# Side-chain variants of a minibinder against a DUF5655 domain-containing protein

The target was the DUF5655 domain-containing protein of Rossellomorea marisflavi.

Target sequence: MQRNDLFMIKQRLVKKGDMIVPSIKQKAEAWLFQNIETLRLYRDSTIYFPLVGFADEPKIYISLSNQELEIGYIKDIWYSPCSPEPTKYRKHVMYMTDHLSVEDQTEQILGLLLKTIQSRKRQYRSCLFCGIKVNPEHRYDKDTCHGCATYHYGIKY

Starting binder sequence: SEEELRRLEAQRDALKAQLEVEYAKARAAAGGEMPDEDVFSEFRRANRDEYRQLDRIERRIAELQ

Modelled complex:
Amino acid sequence: MQRNDLFMIKQRLVKKGDMIVPSIKQKAEAWLFQNIETLRLYRDSTIYFPLVGFADEPKIYISLSNQELEIGYIKDIWYSPCSPEPTKYRKHVMYMTDHLSVEDQTEQILGLLLKTIQSRKRQYRSCLFCGIKVNPEHRYDKDTCHGCATYHYGIKY
Amino acid sequence: SEEELRRLEAQRDALKAQLEVEYAKARAAAGGEMPDEDVFSEFRRANRDEYRQLDRIERRIAELQ
């Protein structure tokens, strides 16, 4: 099965003005096919898929070490009140065994990648003031990011 | 202006150090019962005046550089 045929069949077309823009699902699939061999070639490697259009451009990662593939996302942890620490938050683990073909392995990885993306996306809410989608670790309350809360709730001195 | 910058940086650092101490207490009091983002959000709400002051100081520092 050719990679291009699979990509075109699964492509969800999103029209924006006179341009056709790939969906997040289509971008993730293309990214995976472009980057999976880098992961297989280098021991103890990590590749990152950026979730564009969201605050901090959160990254979905895939790591491979000792035949164990890990998929998750980068989450900011507030160990300090003044600066967050980006930290891997593991969602899925898969063993890269000899029993699966390269194509079957890649299809399984894609499925877990898409689940991870959907899981992370569901955590975001739009800020009432700036409209950007904000993750829980950067939200002042359910409707406002920390930055906008500083400017809008502090103005009444 | 150089003296003002040093003064502001000292104020910024002192306020950050104060927040570090108080946040460590808040995290310990939570005892792992709450997600980190909820502990931080509550702490930020409880200390909004300090965060406003910190933002004011850092903006002034940026203006002087």

All structures and outcomes described here were computed, and none was measured in an experiment.

## Round 1: F40W

Phe40, in the binder's second helix, lay against Trp78, Pro81 and His146 of the target, and F40W gave it a larger aromatic ring system. Predicted binding was greatly reduced, so the starting sequence remained the working design. The variant could not be placed reliably on the target. The space between these target rings was probably too tight for an indole.

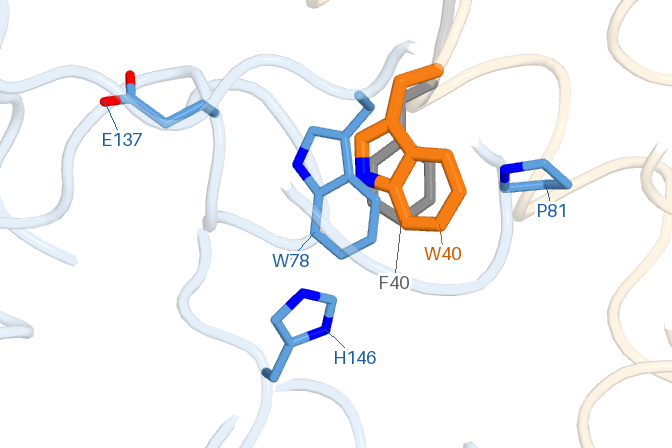
F40W beside target Trp78, Pro81, Glu137 and His146, with the old side chain in gray, the new one in orange and target residues in blue. Only one of the repeated predictions is pictured each time, with dashes for its possible hydrogen bonds; the discussion ignores those that don't recur across predictions.

## Round 2: R52F

Further along the second helix, Arg52 rested on the target's Gly154 and Tyr157 and hydrogen-bonded to the latter. The change R52F reduced predicted binding and was not kept. No dependable complex emerged, although the inability of phenylalanine to replace the arginine's hydrogen bond may have contributed.

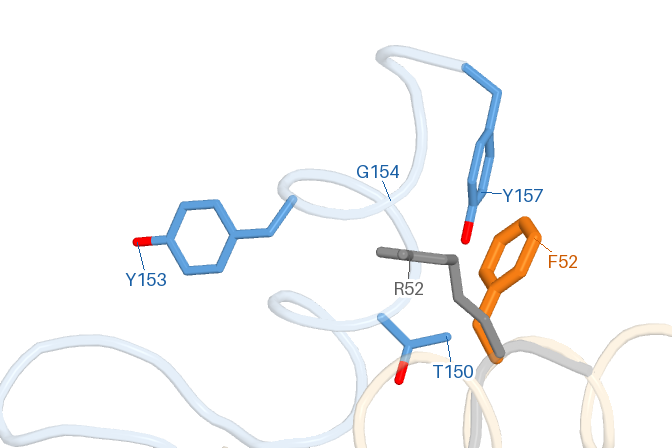
R52F laid onto the earlier design's pose, near target Thr150, Tyr153, Gly154 and Tyr157.

## Round 3: S41D

S41D put a carboxylate in place of Ser41, a second-helix residue that hydrogen-bonded to the backbone of target Arg139. Predicted binding was reduced, and serine stayed. The variant's position on the target was uncertain. A serine hydroxyl can donate a hydrogen bond, whereas a charged aspartate cannot, which may have made it a poor partner for this stretch of backbone.

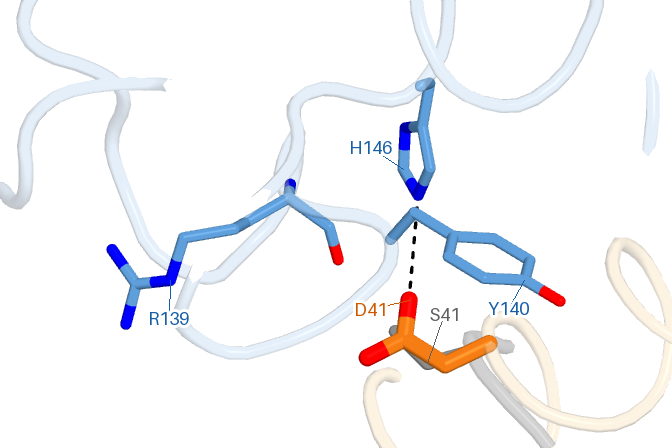
S41D with target Arg139, Tyr140 and His146.

## Round 4: R59K

Near the end of the second helix, Arg59 only grazed target Tyr151. With R59K, predicted binding was essentially unchanged, and the working design kept arginine. The lysine had no persistent target contact, and binder Leu19 lost its packing on target Pro81. One flexible, positively charged side chain apparently served as well as another at this edge.

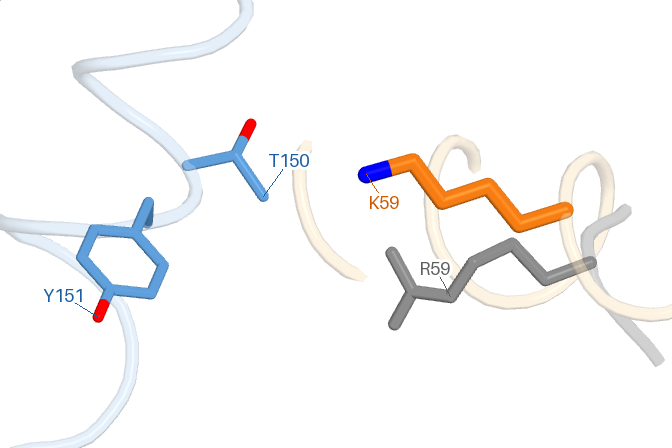
R59K near target Thr150 and Tyr151.

## Round 5: R59Y

R59Y offered an aromatic ring at the same position, where binder Arg59 brushed target Tyr151. The result was a large reduction in predicted binding, and the change was dropped. No credible bound arrangement was obtained. The arginine's faint contact did not explain the loss, though the tolerance of lysine suggested that charge or flexibility mattered here.

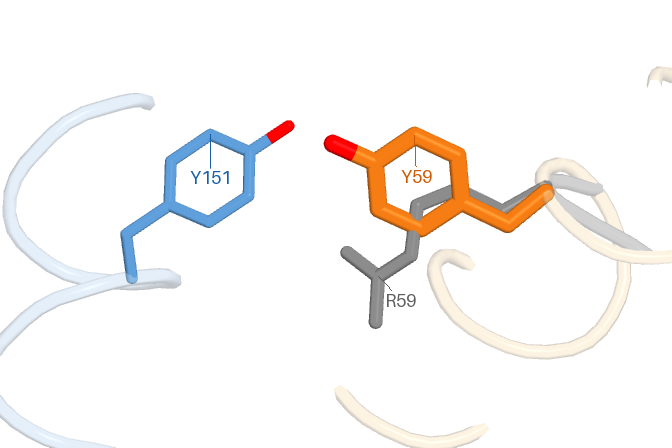
R59Y superimposed on the earlier design's pose, beside target Tyr151.

## Round 6: L54V

Leu54, in the second helix, made only marginal contact with target Cys82, and L54V shortened it. Predicted binding was sharply reduced, so leucine was retained. The variant had no reliable placement, and so slight a contact could hardly account for that. Valine branches close to the backbone and favors helices less than leucine does, so the cost may have fallen on the binder's own fold.

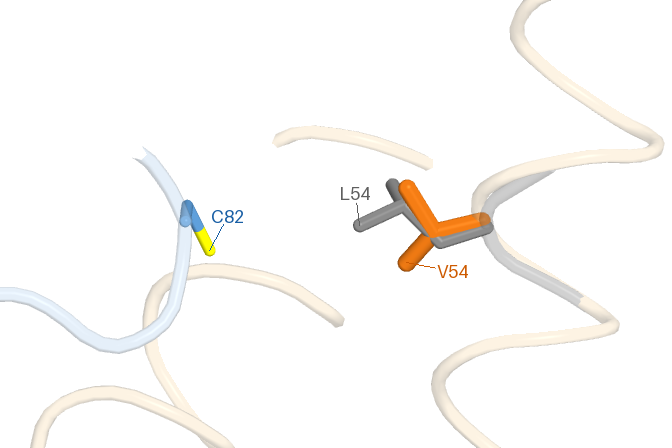
L54V laid onto the earlier design's pose, next to target Cys82.

## Round 7: F40L

F40L substituted a smaller, aliphatic side chain for the binder ring that sat among target Trp78, Pro81 and His146. This greatly reduced predicted binding, and Phe40 stayed. The modelled complex was too uncertain to interpret. Taken with the tryptophan result, this suggested that the site needed a particular size and shape as well as hydrophobicity.

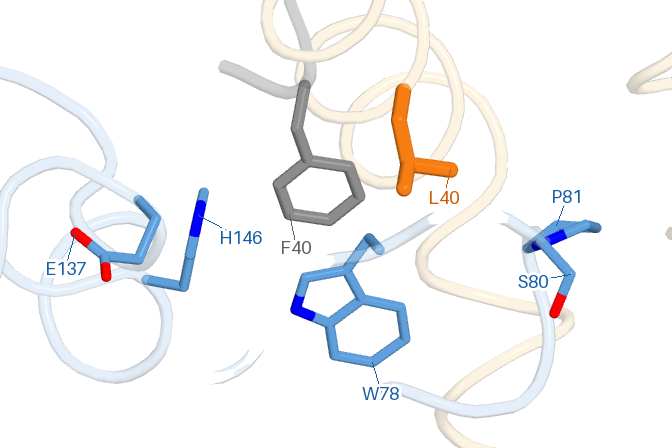
F40L among target Trp78, Ser80, Pro81, Glu137 and His146.

## Round 8: E20K

In the binder's first helix, Glu20 hydrogen-bonded to target Ser80 and lay against both Ser80 and Pro81. E20K reversed its charge. Predicted binding was strongly reduced, and the working design stood. There was no trustworthy structure to inspect, but a long, positive side chain plausibly suited this target loop less well than a carboxylate.

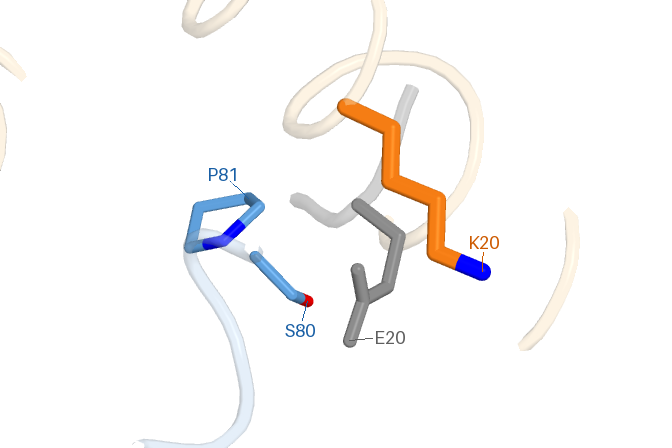
E20K beside target Ser80 and Pro81.

## Round 9: R44F

Arg44, one helical turn from Phe40 in the binder, leaned on target His146 and hydrogen-bonded to target Thr150. R44F improved predicted binding and entered the working design. The phenylalanine gave up the hydrogen bond but stayed against His146 and also reached target Tyr140. Packing a nonpolar ring against these aromatic neighbors seemed to be worth more than the polar contact it replaced.

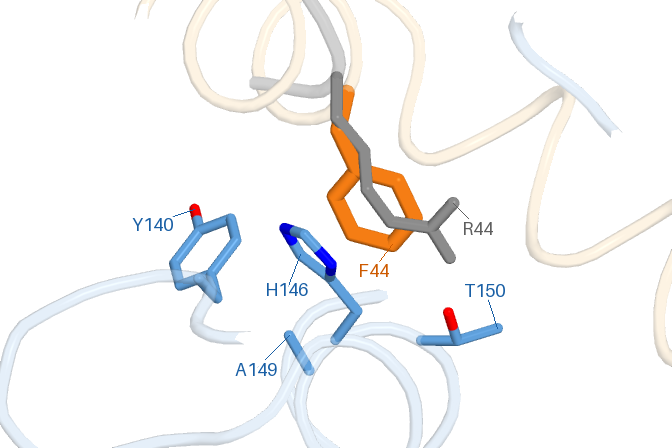
R44F with target Tyr140, His146, Ala149 and Thr150.

## Round 10: D36I

In the new working design, Asp36, early in the second helix, only skimmed target Ile77 and Tyr79. When D36I made it hydrophobic, predicted binding was greatly improved, and the change was carried forward.

Ile36 packed against target Ile77, Trp78 and Tyr79, a largely nonpolar stretch that probably suited a hydrocarbon much better than a charge. Hydrogen bonds also appeared elsewhere, from binder Arg27 and Arg48 to the backbones of target Tyr79 and Ala149, respectively. Binder Asp55 exchanged its packing on target Thr150 for a hydrogen bond to target Tyr151. These distant shifts suggested that the interface as a whole had settled differently.

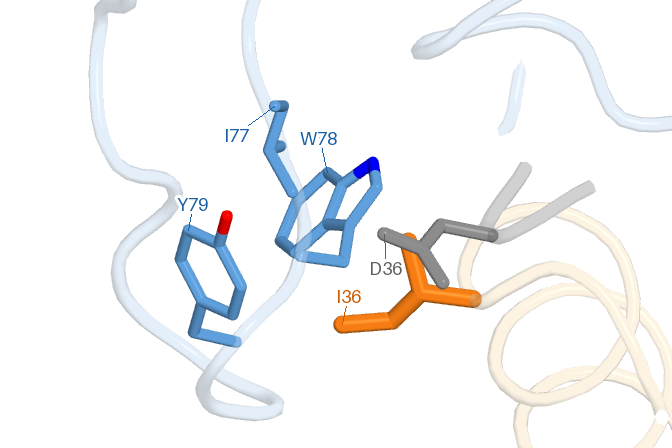
D36I alongside target Ile77, Trp78 and Tyr79.

## Round 11: E20D

E20D shortened binder Glu20, which at this stage simply rested on target Pro81. Predicted binding was about the same, and glutamate was kept. Aspartate preserved the contact with Pro81, although binder Leu19 lost its own. Set beside the lysine variant, this implied that charge mattered more than exact reach at position 20.

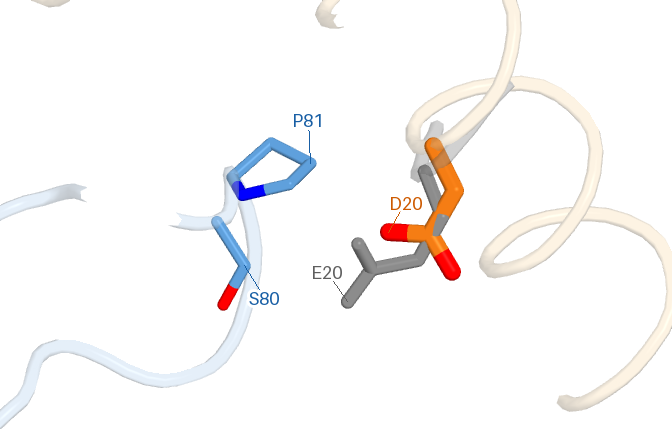
E20D near target Ser80 and Pro81.

## Round 12: F40L

F40L was made again, now in a binder carrying Ile36 and Phe44, with Phe40 still seated against target Trp78, Pro81 and His146. Once more predicted binding was greatly reduced, and the change was discarded. The variant found no well-defined position on the target. The added packing nearby evidently could not compensate for the missing ring.

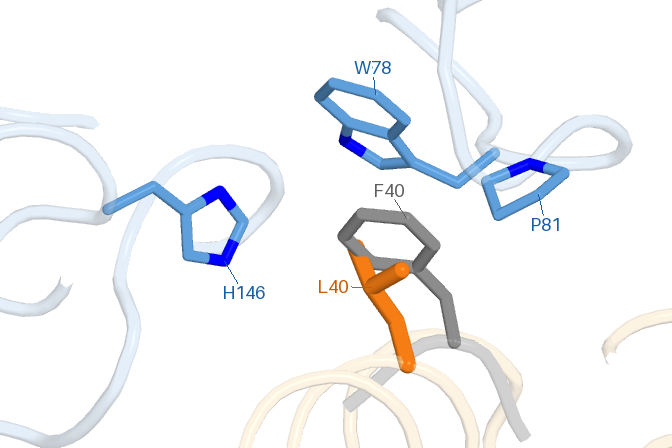
F40L with target Trp78, Pro81 and His146.

## Round 13: F44L

Binder Phe44 by now touched target Thr150 as well as Tyr140 and His146. Exchanging its ring for an aliphatic branch in F44L reduced predicted binding, so phenylalanine remained.

Leu44 met His146 and Thr150 but no longer Tyr140. Binder Arg45 and Arg48 lost their hydrogen bonds to the backbones of target Tyr140 and Ala149, and binder Leu19 came off target Pro81. Leucine probably offered too little surface to span this patch.

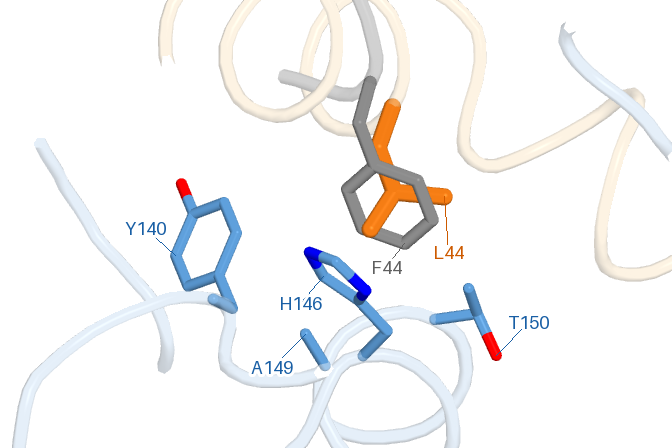
F44L beside target Tyr140, His146, Ala149 and Thr150.

## Round 14: F44Y

F44Y added a hydroxyl to the binder ring lying against target Tyr140, His146 and Thr150. Predicted binding was reduced, and the change was not adopted.

Tyr44 still packed against Tyr140 and His146, and it hydrogen-bonded to Thr150 and the His146 backbone. However, binder Arg48 and Arg52 lost hydrogen bonds to the backbones of target Ala149 and Thr150, and binder Asp55 lost its bond to target Tyr151. Making room for the hydroxyl may have displaced these neighbors, at a cost greater than the local gain.

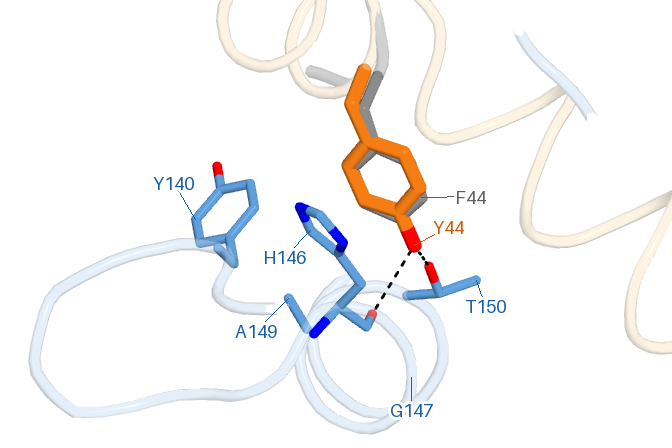
F44Y with target Tyr140, His146, Gly147, Ala149 and Thr150.

## Round 15: R27L

Arg27, in the first helix, lay along target Tyr79 and hydrogen-bonded to its backbone. R27L left predicted binding essentially unchanged, and arginine stayed in the working design. Leu27 scarcely reached Tyr79, while binder Arg48 gained a hydrogen bond to the backbone of target Tyr153. Either the contacts of Arg27 contributed little or the new bond offset their loss.

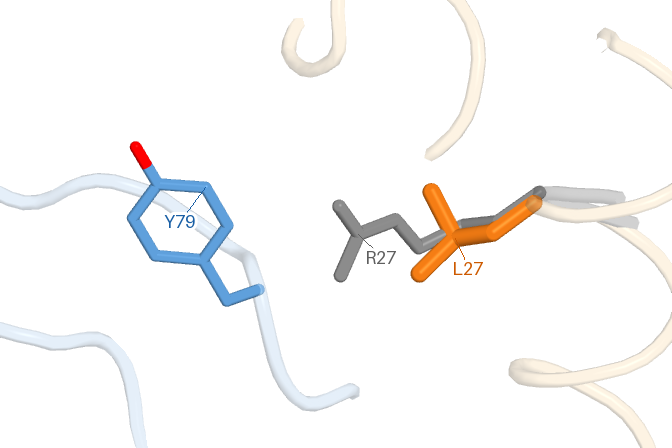
R27L next to target Tyr79.

## Round 16: R56W

R56W placed a bulky indole in the second helix, where Arg56 had made glancing contact with target Tyr151. No appreciable difference in predicted binding followed, and the change was not carried forward. The tryptophan formed no lasting contact with the target, so it probably lay outside the interface, where its size was neither useful nor obstructive.

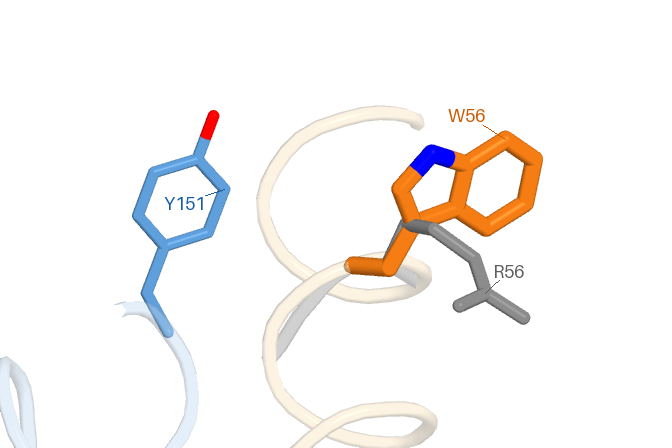
R56W near target Tyr151.

## Round 17: F40M

F40M replaced binder Phe40, still in contact with target Trp78, Pro81 and His146, with a flexible, unbranched side chain. Predicted binding was heavily reduced, and phenylalanine was retained.

Met40 reached Trp78 and Pro81 but not His146. Binder Arg52 gained packing on target Gly154, but binder Leu19 left target Pro81, and the hydrogen bonds from binder Arg48 and Asp55 to target Ala149 and Tyr151 disappeared. Along with the leucine and tryptophan results, this suggested that a phenyl ring was particularly well shaped to bridge the Trp78 loop and the His146 helix.

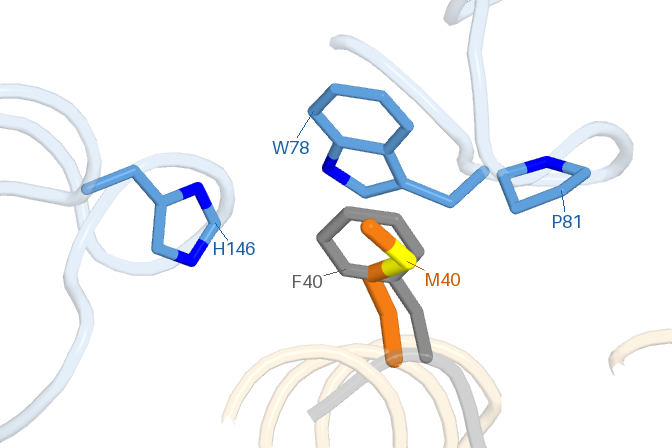
F40M among target Trp78, Pro81 and His146.

## Round 18: E37N

Glu37, next to Ile36 in the binder, formed a salt bridge with target Lys75. E37N made it shorter and neutral. Predicted binding was improved, and the variant became the working design.

In place of the salt bridge, Asn37 hydrogen-bonded to the backbone of target Asp76 and Trp78 and packed against target Ile77. An amide can both donate and accept hydrogen bonds, and pairing with backbone probably located the binder more precisely than a charge pair between flexible side chains.

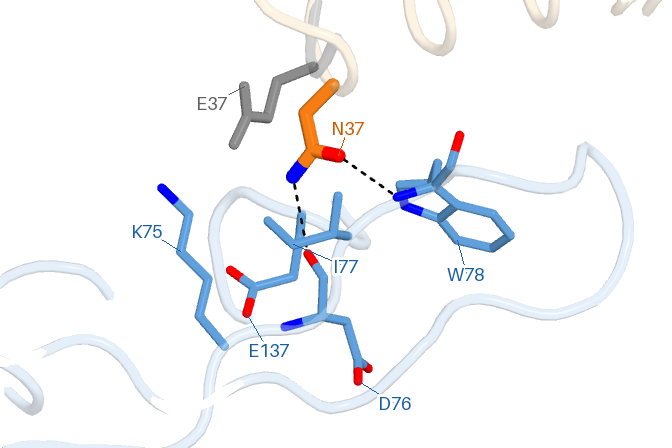
E37N with target Lys75, Asp76, Ile77, Trp78 and Glu137.

## Round 19: F44V

F44V put a small, branched side chain where binder Phe44 covered target Tyr140, His146 and Thr150. It reduced predicted binding, and Phe44 was kept. Val44 touched only Tyr140. Like leucine, it appeared too small to cover the whole patch.

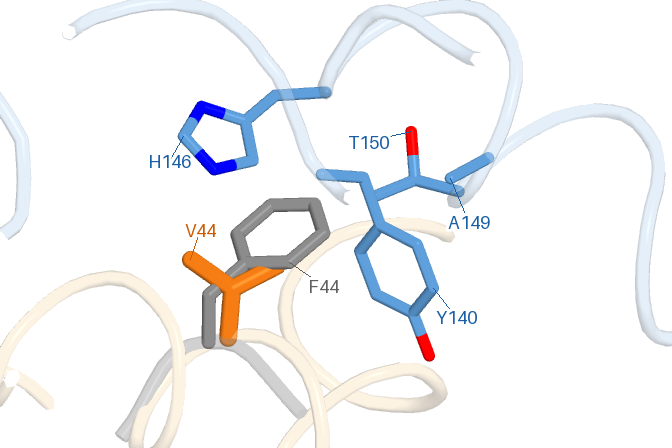
F44V near target Tyr140, His146, Ala149 and Thr150.

## The best design and what the predictions favored

The best design of the series combined R44F, D36I and E37N. Its predicted binding was greatly improved over the start, and its interface was modelled with confidence.

Final binder sequence: SEEELRRLEAQRDALKAQLEVEYAKARAAAGGEMPINDVFSEFFRANRDEYRQLDRIERRIAELQ

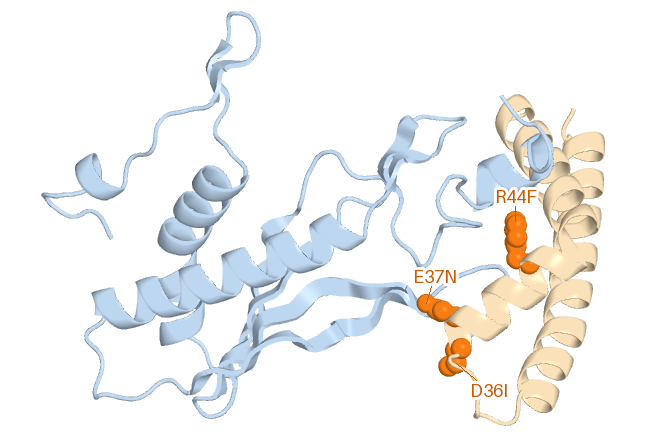
The whole final complex, with the target in pale blue, the binder in pale orange and the changed side chains Ile36, Asn37 and Phe44 as orange spheres.

The predictions favored a hydrophobic ridge along the binder's second helix. Isoleucine at position 36 covered target Ile77 to Tyr79, phenylalanine at 40 bridged target Trp78, Pro81 and His146, and phenylalanine at 44 spanned target Tyr140, His146 and Thr150. Position 40 was especially demanding, since tryptophan, leucine and methionine all carried large penalties. At 44, phenylalanine outranked arginine, leucine, valine and tyrosine.

Beside this ridge, the predictions preferred small, neutral polar residues that could pair with target backbone, namely asparagine at 37 and serine at 41, along with an acidic residue at 20. Binder Tyr23, Phe43, Arg45 and Tyr51 also contacted the target in both the starting and final designs, but they were never varied.

The changes to avoid, by the same predictions, included lysine at 20, aspartate at 36 or 41, phenylalanine at 52, valine at 54 and tyrosine at 59, even though the last two positions hardly met the target. Leucine at 27 and tryptophan at 56 brought no gain, so added hydrophobic surface appeared to help only where it fitted closely against a matching part of the target.